# Shaping a minibinder against AlgF

The starting design is a 63-residue minibinder that lays two helices against the alginate biosynthesis protein AlgF from Pseudomonadota.

Target sequence: MMSRLALIGAACLWGASSAWAADIPLYPTGPSEDSAFLRFFNAGSGVLELKAQGSGASLSVSEQARASDFLSVPAGKPVKGSLKQGGHEQALDVSVEPGEFATVFGLPDAPQGLRLVTLREQPDDFNALKASLAFYSLDASCADAGVQVAGRAVDIFKGVADGSLQRRSINPLKLAVQLRCAGASVGAPLELGELAAGQRYSLFLVPSAQGPKLFWAQDTLSN

Starting binder: SYEDLTKEEKRLAFFIFLYNSEISNILSKSKELSKGDIKKIISNLEKIIEYAKKLIEKLKKRL

The predicted pose of the binder on its target:
């Protein structure tokens, strides 16, 4: 009740006079589409390199910053090109619907060396007093994938199917998490630091040579 | 309450919030705003205005 109403009120305070200005046209303003966003995640070794078809644009996603910003893309239109990593290449052909946030994962894969998986969401959470946390589950060897608060038997995510994602609001706090597979802790706790109110974050469960691995990033828009 | 908004109204409110959150993130990270930071803030403000106008139109239909 409190935080969502405050967000709408805060947005009005940000631009109150312009938000309800008398110059709103009799008809809706010209056609516009909801924004569409595309992010890339490097789950493998070495640089994941995107080359966009047509525009000549390129993007490099390092191991040190495995998640790109969400890039604004033309809604409903294919984004084509290639993704390369470690001498392996896969064709990119993805469209993102209006209001959709898509993440293309470059996963390690023995036969092709690089496998692309896309996960999508259309979020509508906007609680200004909470942090928003997602969990992307992409390691089939992690049965009953879940995430707990580190050092406590408190589930944040539980039973998240391979090839899916979940998102939830949590109180803004300093957070460390523990990956759970088949009811057992896997790997060391992951420290996220201070999660800020009104900000969005992602956890990424991906396969690795050392077994299931958990990474994190703040969700940011391309600048 | 929030639960009284339609699905479309919630989406419009979400985008207003998203772009405002991006401005807050820029301001929290920058001691002094670069020209690039200012351009990004302006771009996000323009998006907030666009979505606020859409939400106003939806809400007016309920009057």
């Amino acid at each position: 009740m409190m935080s969502r109403l405050a967000l709408i009120g805060a947005a009005c305070l940000w631009g109150a006079s312009s938000a309800w200005a008398a110059d709103i046209p009799l008809y809706p303003t010209g056609p516009s589409e909801d924004s569409a966003f595309l992010r890339f995640f490097n789950a493998g070794s070495g640089v994941l390199e995107l080359k966009a078809q047509g525009s000549g644009a390129s993007l490099s996603v390092s191991e040190q910053a495995r998640a790109s910003d969400f890039l604004s893309v033309p809604a409903g239109k294919p984004v084509k090109g290639s993704l390369k990593q470690g001498g392996h290449e896969q064709a990119l052909d993805v469209s993102v619907e209006p209001g959709e946030f898509a993440t293309v994962f470059g996963l390690p894969d023995a036969p092709q060396g690089l496998r692309l998986v896309t996960l999508r969401e259309q979020p509508d959470d906007f609680n200004a007093l909470k942090a928003s946390l997602a969990f992307y589950s992409l390691d089939a060897s992690c049965a009953d994938a879940g995430v707990q608060v580190a050092g406590r038997a408190v589930d944040i995510f539980k039973g998240v199917a391979d090839g899916s994602l979940q998102r939830r609001s949590i109180n803004p706090l300093k957070l460390a998490v523990q990956l759970r597979c088949a009811g057992a802790s896997v790997g060391a706790p992951l420290e996220l630091g201070e999660l800020a109110a009104g900000q969005r974050y992602s956890l990424f469960l991906v396969p690795s040579a050392q077994g299931p691995k958990l990474f994190w990033a703040q969700d940011t828009l391309s600048n | 309450s929030y639960e009284d908004l339609t699905k479309e109204e919630k989406r419009l409110a979400f985008f207003i919030f998203l772009y405002n959150s991006e401005i807050s993130n820029i301001l929290s990270k920058s001691k002094e705003l670069s020209k690039g930071d200012i351009k990004k803030i302006i771009s996000n403000l323009e998006k907030i205005i666009e979505y606020a106008k859409k939400l106003i139109e939806k809400l007016k239909k309920r009057l």

Helix 1 supplies most of the interface. Its Phe14, Phe15, Phe17 and Leu18 cover a largely hydrophobic surface that includes target Phe37, Phe101, Phe126 and Leu221. Helix 2 reaches the target's loops at Ser32, Ser35 and Asn223.

All structures here are modelled, and every effect on binding is computed from them rather than measured. Each step mutates the reference, the best design so far. Residues belong to the binder unless labelled as the target's.

## Step 1

What does A13T/F14I/K40H do to the starting design?

Prediction: It ranks far worse and cannot be placed reliably on the target. In the reference, Ala13 meets target Phe126, Lys40 meets target Asn223, and Phe14 nestles among target Phe101, Pro123 and Arg200. Isoleucine may fill the ring's space poorly, but any of the three mutations could be responsible.

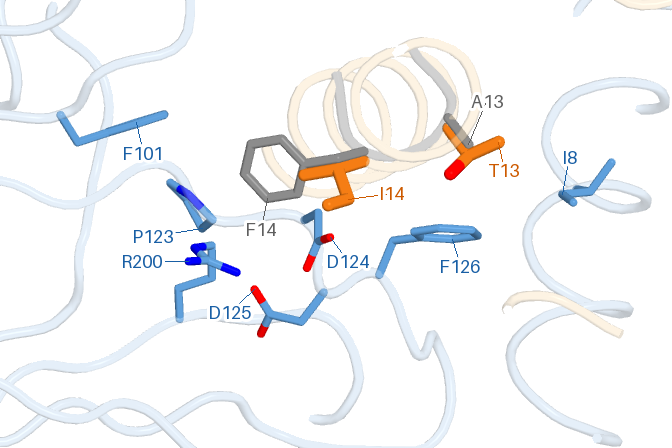
F14I and A13T overlaid on the reference pose near target Phe101, Phe126 and Arg200, with old side chains gray, new ones orange and target residues blue. These views use one predicted model apiece and draw its polar contacts as dashes; a bond that most other predictions lack is treated as absent in the text.

## Step 2

How does E22Q, an acid-to-amide swap in helix 1, fare?

Prediction: The variant is predicted to bind better and becomes the reference. Glu22 simply rests against target Leu221, whereas Gln22 also hydrogen-bonds to that residue's backbone and touches target Thr220. An amide can donate a hydrogen bond where a carboxylate cannot, which plausibly explains the gain. The binder also shifts, bringing Phe14 against target Phe126 and breaking Tyr19's bond to target Ser35.

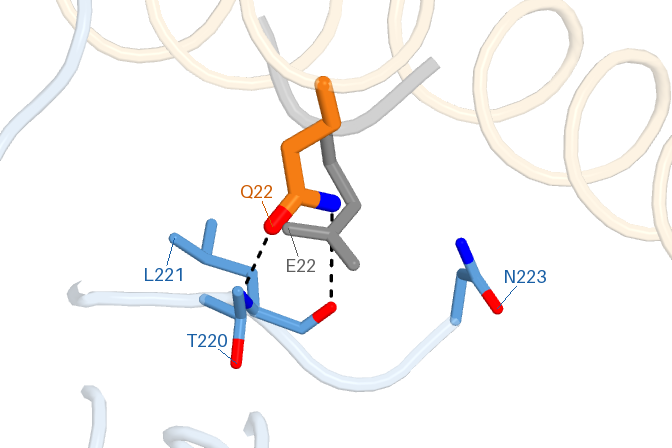
E22Q beside target Thr220 and Leu221.

## Step 3

What follows from L18R/Y19Q in helix 1?

Prediction: The design ranks worse. Leu18 lies against target Phe101 and Leu221. Arg18 loses the former and hydrogen-bonds to the backbone of target Asp219, but sits near target Arg200, where like charges probably repel. Gln19 only grazes target Leu221, which Tyr19 leans on.

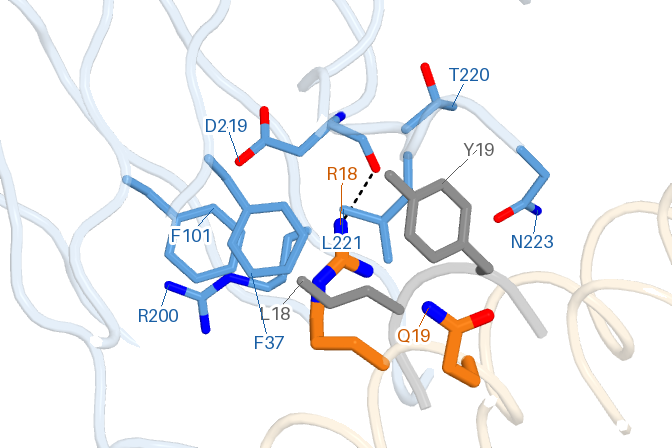
L18R and Y19Q among target Phe101, Arg200, Asp219 and Leu221.

## Step 4

How does L18Q/Y19I/S43Q compare with the reference?

Prediction: It is a far poorer predicted binder, with no dependable placement. The mutations replace Leu18 and Tyr19, both against target Leu221, and Ser43, which bonds to the backbone of target Asn223. Together with step 3, this suggests that polar side chains suit position 18 poorly, though neither step isolates it.

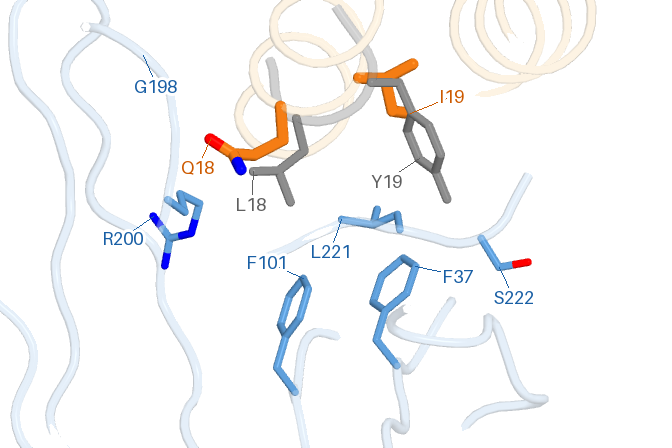
L18Q and Y19I overlaid on the reference pose near target Phe37, Phe101 and Leu221.

## Step 5

What is the effect of Q22V alone?

Prediction: The predicted effect is strongly negative. Val22 still touches target Leu221 but loses the backbone hydrogen bond and the contact with target Thr220. Ser21 also loses its bond to target Gly198, although Arg11 gains a salt bridge with target Asp34. Position 22 appears to need glutamine's reach and polar tip.

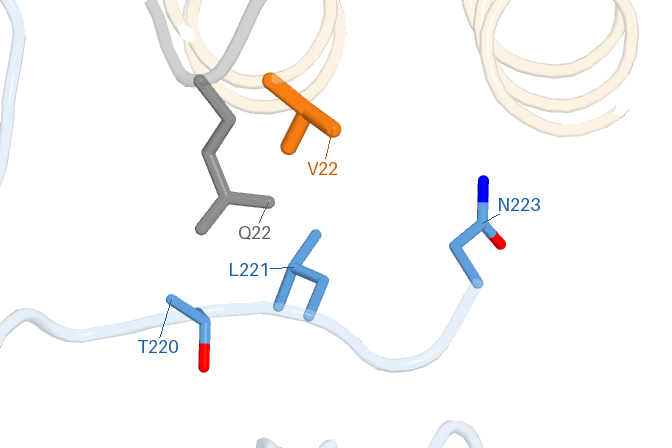
Q22V beside target Thr220 and Leu221.

## Step 6

Where does F14I/Q22R/S43M rank?

Prediction: It ranks far worse, and its position on the target is uncertain. Phe14's ring is removed from beside target Phe101, along with the side chains that bond to the backbones of target Leu221 and Asn223. These losses cannot be weighed separately.

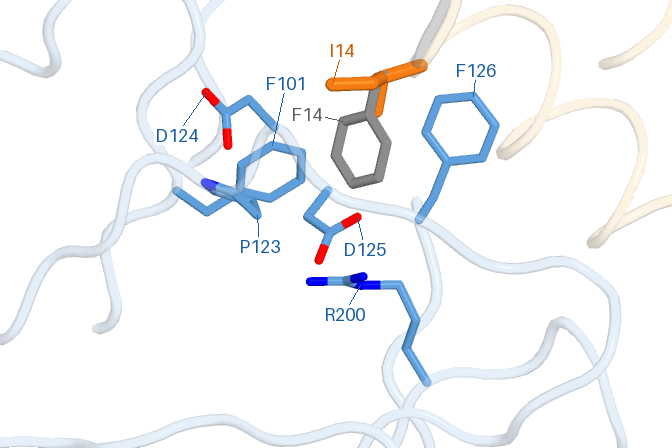
F14I overlaid on the reference pose among target Phe101, Pro123, Phe126 and Arg200.

## Step 7

What happens with E50M/Y51T in helix 2?

Prediction: The ranking is about the same, so the reference stays. Thr51 gives up Tyr51's hydrogen bond to target Ser35, while Met50 reaches target Pro31 where Glu50 has no lasting partner. The binder shifts, and Lys40 meets target Asn223. Gains and losses may cancel.

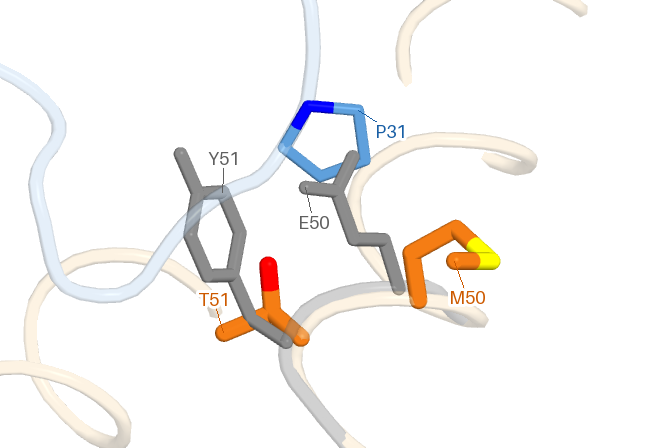
Y51T and E50M near target Pro31, with the old binder overlaid on the new pose.

## Step 8

How does the design respond to Y2V/N44D/E50D?

Prediction: It outperforms the reference in silico, and all three mutations are carried forward. Tyr2, in a loop, loses its contact with target Phe126, and none of the new side chains touches the target consistently. Elsewhere, Lys40 gains hydrogen bonds to target Asn223 and the backbone of target Leu221. The benefit may be indirect, since the mutated residues' own contacts do not explain it.

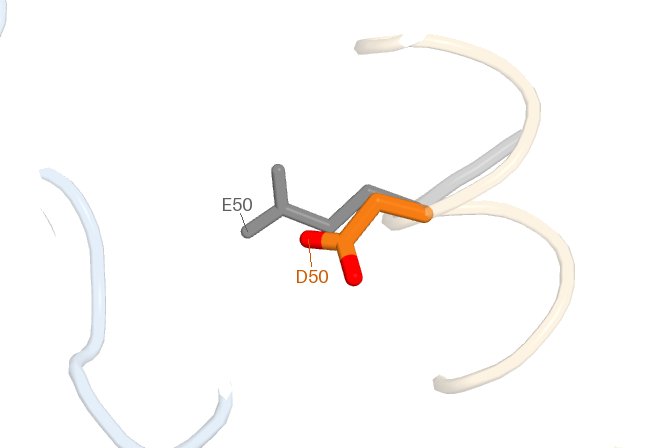
E50D, with the old binder overlaid on the new pose and no target residue near enough to draw.

## Step 9

What comes of F14V/Q22Y/K40Y?

Prediction: The variant is predicted to bind far worse, and no trustworthy arrangement emerges. Valine is much smaller than Phe14, which spans target Phe101 and Phe126. The tyrosines replace Gln22 and Lys40, both bonded to the backbone of target Leu221, and their rigid rings may be unable to reproduce that geometry.

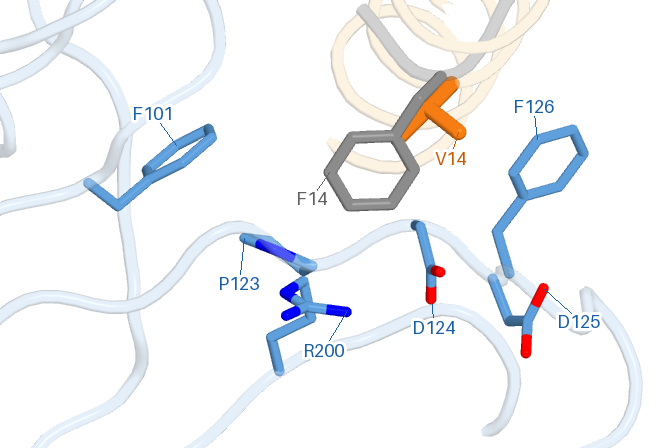
F14V overlaid on the reference pose among target Phe101, Pro123, Phe126 and Arg200.

## Step 10

How does K10L/R11L/Y19F in helix 1 perform?

Prediction: It underperforms heavily in silico and has no clear docking position. In the reference, Lys10 has no regular partner, Arg11 lies along target Pro98 and Gly99, and Tyr19 meets target Leu221. Removing two positive charges near target Asp34 and Asp124 may hurt, though the lost tyrosine hydroxyl could also matter.

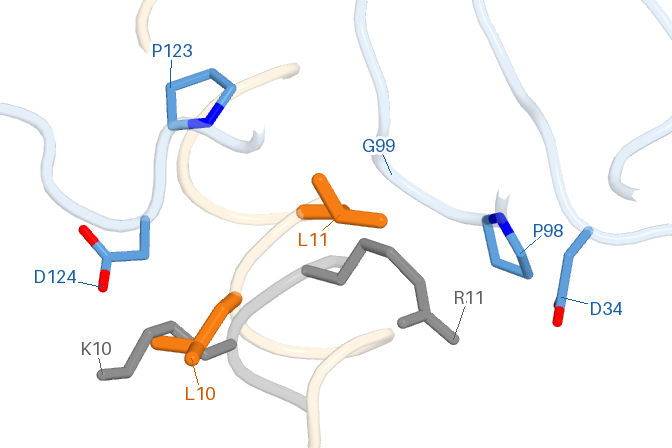
R11L and K10L overlaid on the reference pose near target Asp34, Pro98 and Asp124.

## Step 11

What do the conservative swaps K10R/I26L do?

Prediction: Predicted binding is essentially unchanged, and neither is kept. Unlike Lys10, Arg10 forms a salt bridge with target Asp124, while position 26 stays out of steady contact. The bridge may add little because surface charges already interact well with water.

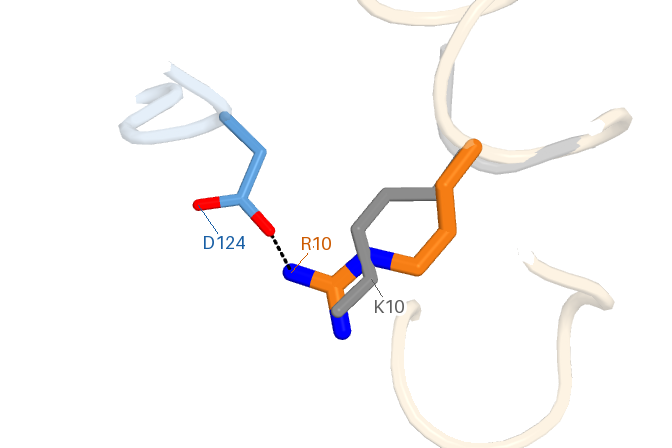
K10R beside target Asp124.

## Step 12

How does N25D/K47I, one mutation in each helix, fare?

Prediction: This is a better predicted binder and the new reference. Asp25 keeps Asn25's contact with target Gln199 and adds a hydrogen bond to target Gln218. Ile47 settles against target Asn223, which Lys47 only brushes. Lys29 also bonds to target Gln218, and Glu8 and Leu12 reach target Glu33. A carboxylate is a good partner for a glutamine amide, but either mutation could supply the gain.

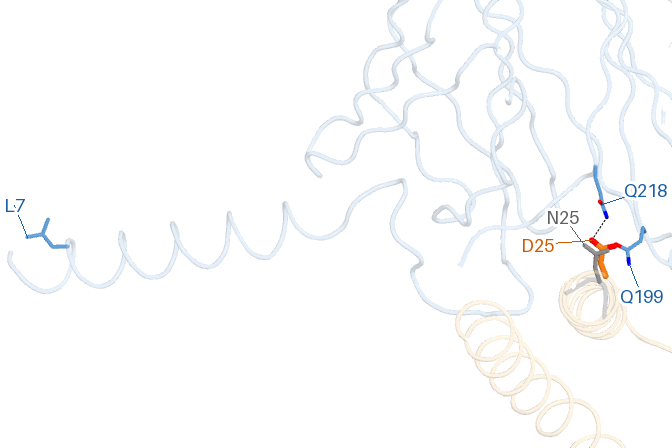
N25D beside target Gln199 and Gln218.

## Step 13

What is the effect of F17W/D50I/Y51V?

Prediction: The predicted effect is strongly negative. Trp17 keeps most of Phe17's partners but loses target Asn127. Ile50 and Val51 merely skim target Pro31, whereas Asp50 rests on it and Tyr51 also extends to target Ser32 and Ser35. Phe15 loses target Ser35 and Phe101, suggesting that the disturbance spreads into the hydrophobic centre.

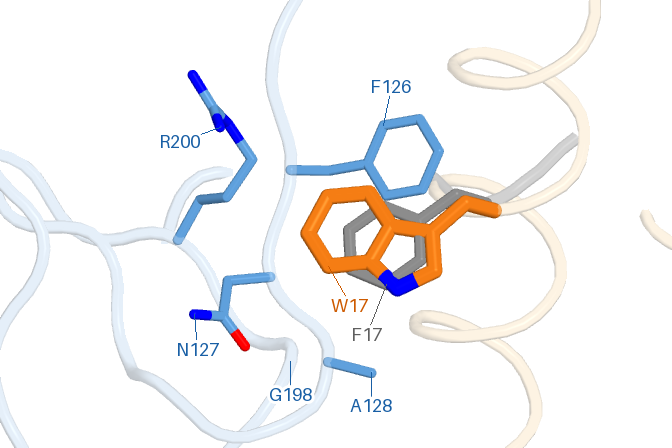
F17W near target Phe126, Asn127, Ala128 and Gly198, with the old binder overlaid on the new pose.

## Step 14

Where does F15M/D25Q leave the design?

Prediction: It ranks far worse. Phe15 touches target Ser35, Phe37 and Phe101, of which Met15 keeps only Phe37. Gln25 still bonds to target Gln218 but leaves target Gln199. A flexible methionine probably covers this aromatic patch less well than a flat ring, although its share of the loss is unknown.

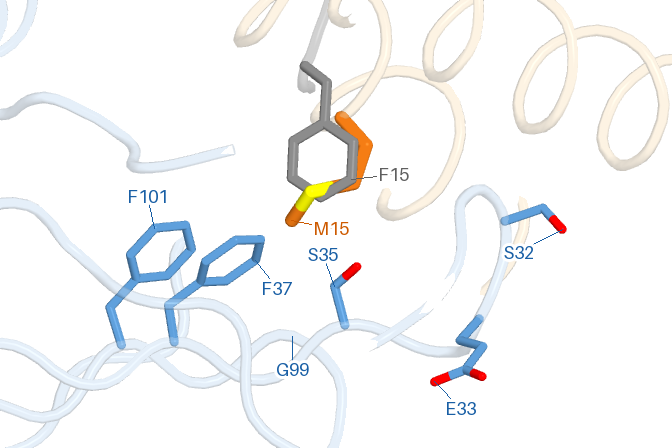
F15M among target Ser35, Phe37 and Phe101.

## Step 15

How does Q22S/I47T/Y51Q compare?

Prediction: It is a much poorer predicted binder, and its placement is unresolved. Smaller polar side chains replace Gln22 at target Leu221, Ile47 at target Asn223 and Tyr51 at target Ser35. Serine may be too short to make glutamine's backbone bond, in keeping with step 5.

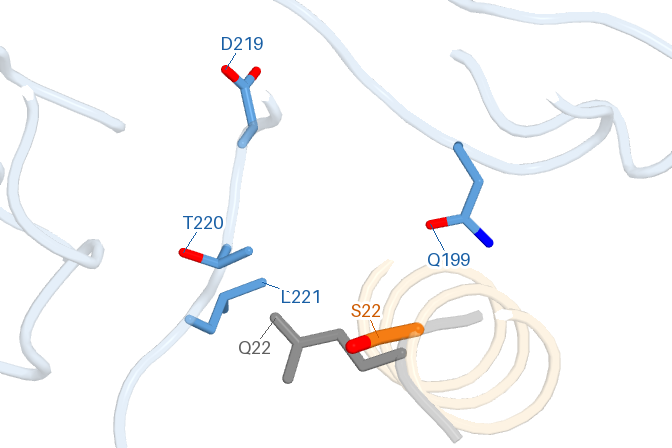
Q22S overlaid on the reference pose near target Thr220 and Leu221.

## Step 16

What happens with I47V/Y51W in helix 2?

Prediction: The variant underperforms by a wide margin in silico. Val47 meets target Pro31 instead of target Asn223. Trp51 trades tyrosine's hydrogen bond to target Ser35 for one to the backbone of target Pro31. Phe14 also loses target Asp124 and Asp125, so the pair may alter how helix 1 sits.

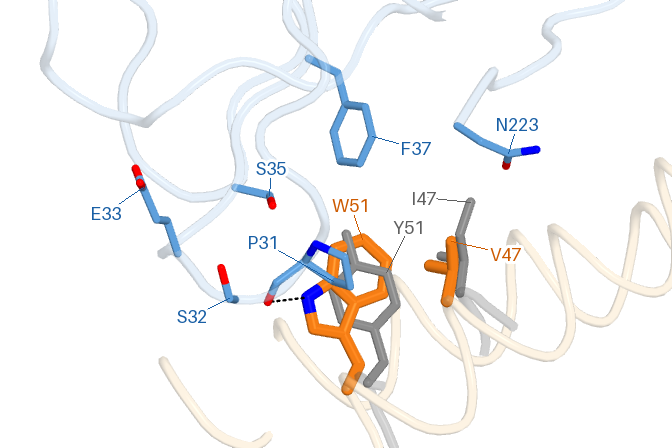
Y51W and I47V near target Pro31, Ser35 and Asn223.

## The final design and what AlgF wants

The best design is the reference from step 12, carrying Y2V/E22Q/N25D/N44D/K47I/E50D. It ranks far better than the start, and its interface is predicted with confidence.

Final binder: SVEDLTKEEKRLAFFIFLYNSQISDILSKSKELSKGDIKKIISDLEIIIDYAKKLIEKLKKRL

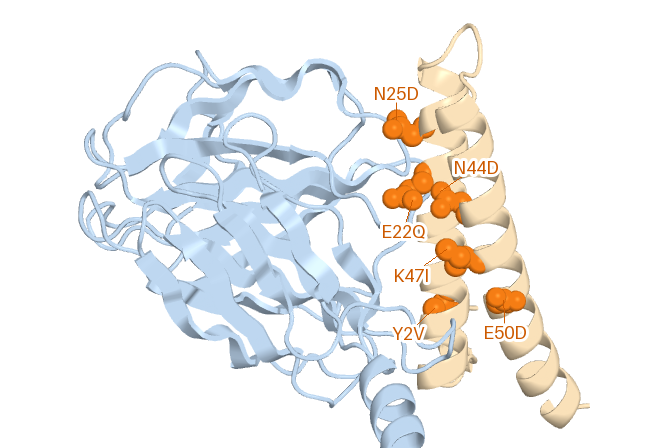
The final complex, with the target pale blue, the binder pale orange and side chains that differ from the start as orange spheres.

The predictions favor a hydrophobic centre on helix 1, with Phe14, Phe15, Phe17 and Leu18 covering target Phe37, Phe101, Phe126 and Leu221. Every variant that alters this group ranks lower, though each carries several mutations.

Around that centre, they favor polar side chains that reach hydrogen-bond partners. The clearest case is Gln22 at the backbone of target Leu221, which outranks both glutamate and valine in single swaps. The favored design also pairs Arg11 with target Asp34, Ser21 with target Gly198, Asp25 with target Gln218 and Lys40 with target Asn223. Further along helix 2, nonpolar Ile47 rests on target Asn223 and Tyr51 bonds to target Ser35, although step 7 shows an earlier design tolerating the tyrosine's loss.

The predictions argue against small branched residues at position 14, polar or positive ones at 18 near target Arg200, and replacing the amide at 22. An added salt bridge or hydrogen bond does not guarantee better predicted binding, so each mutation is best judged by its effect on the whole interface.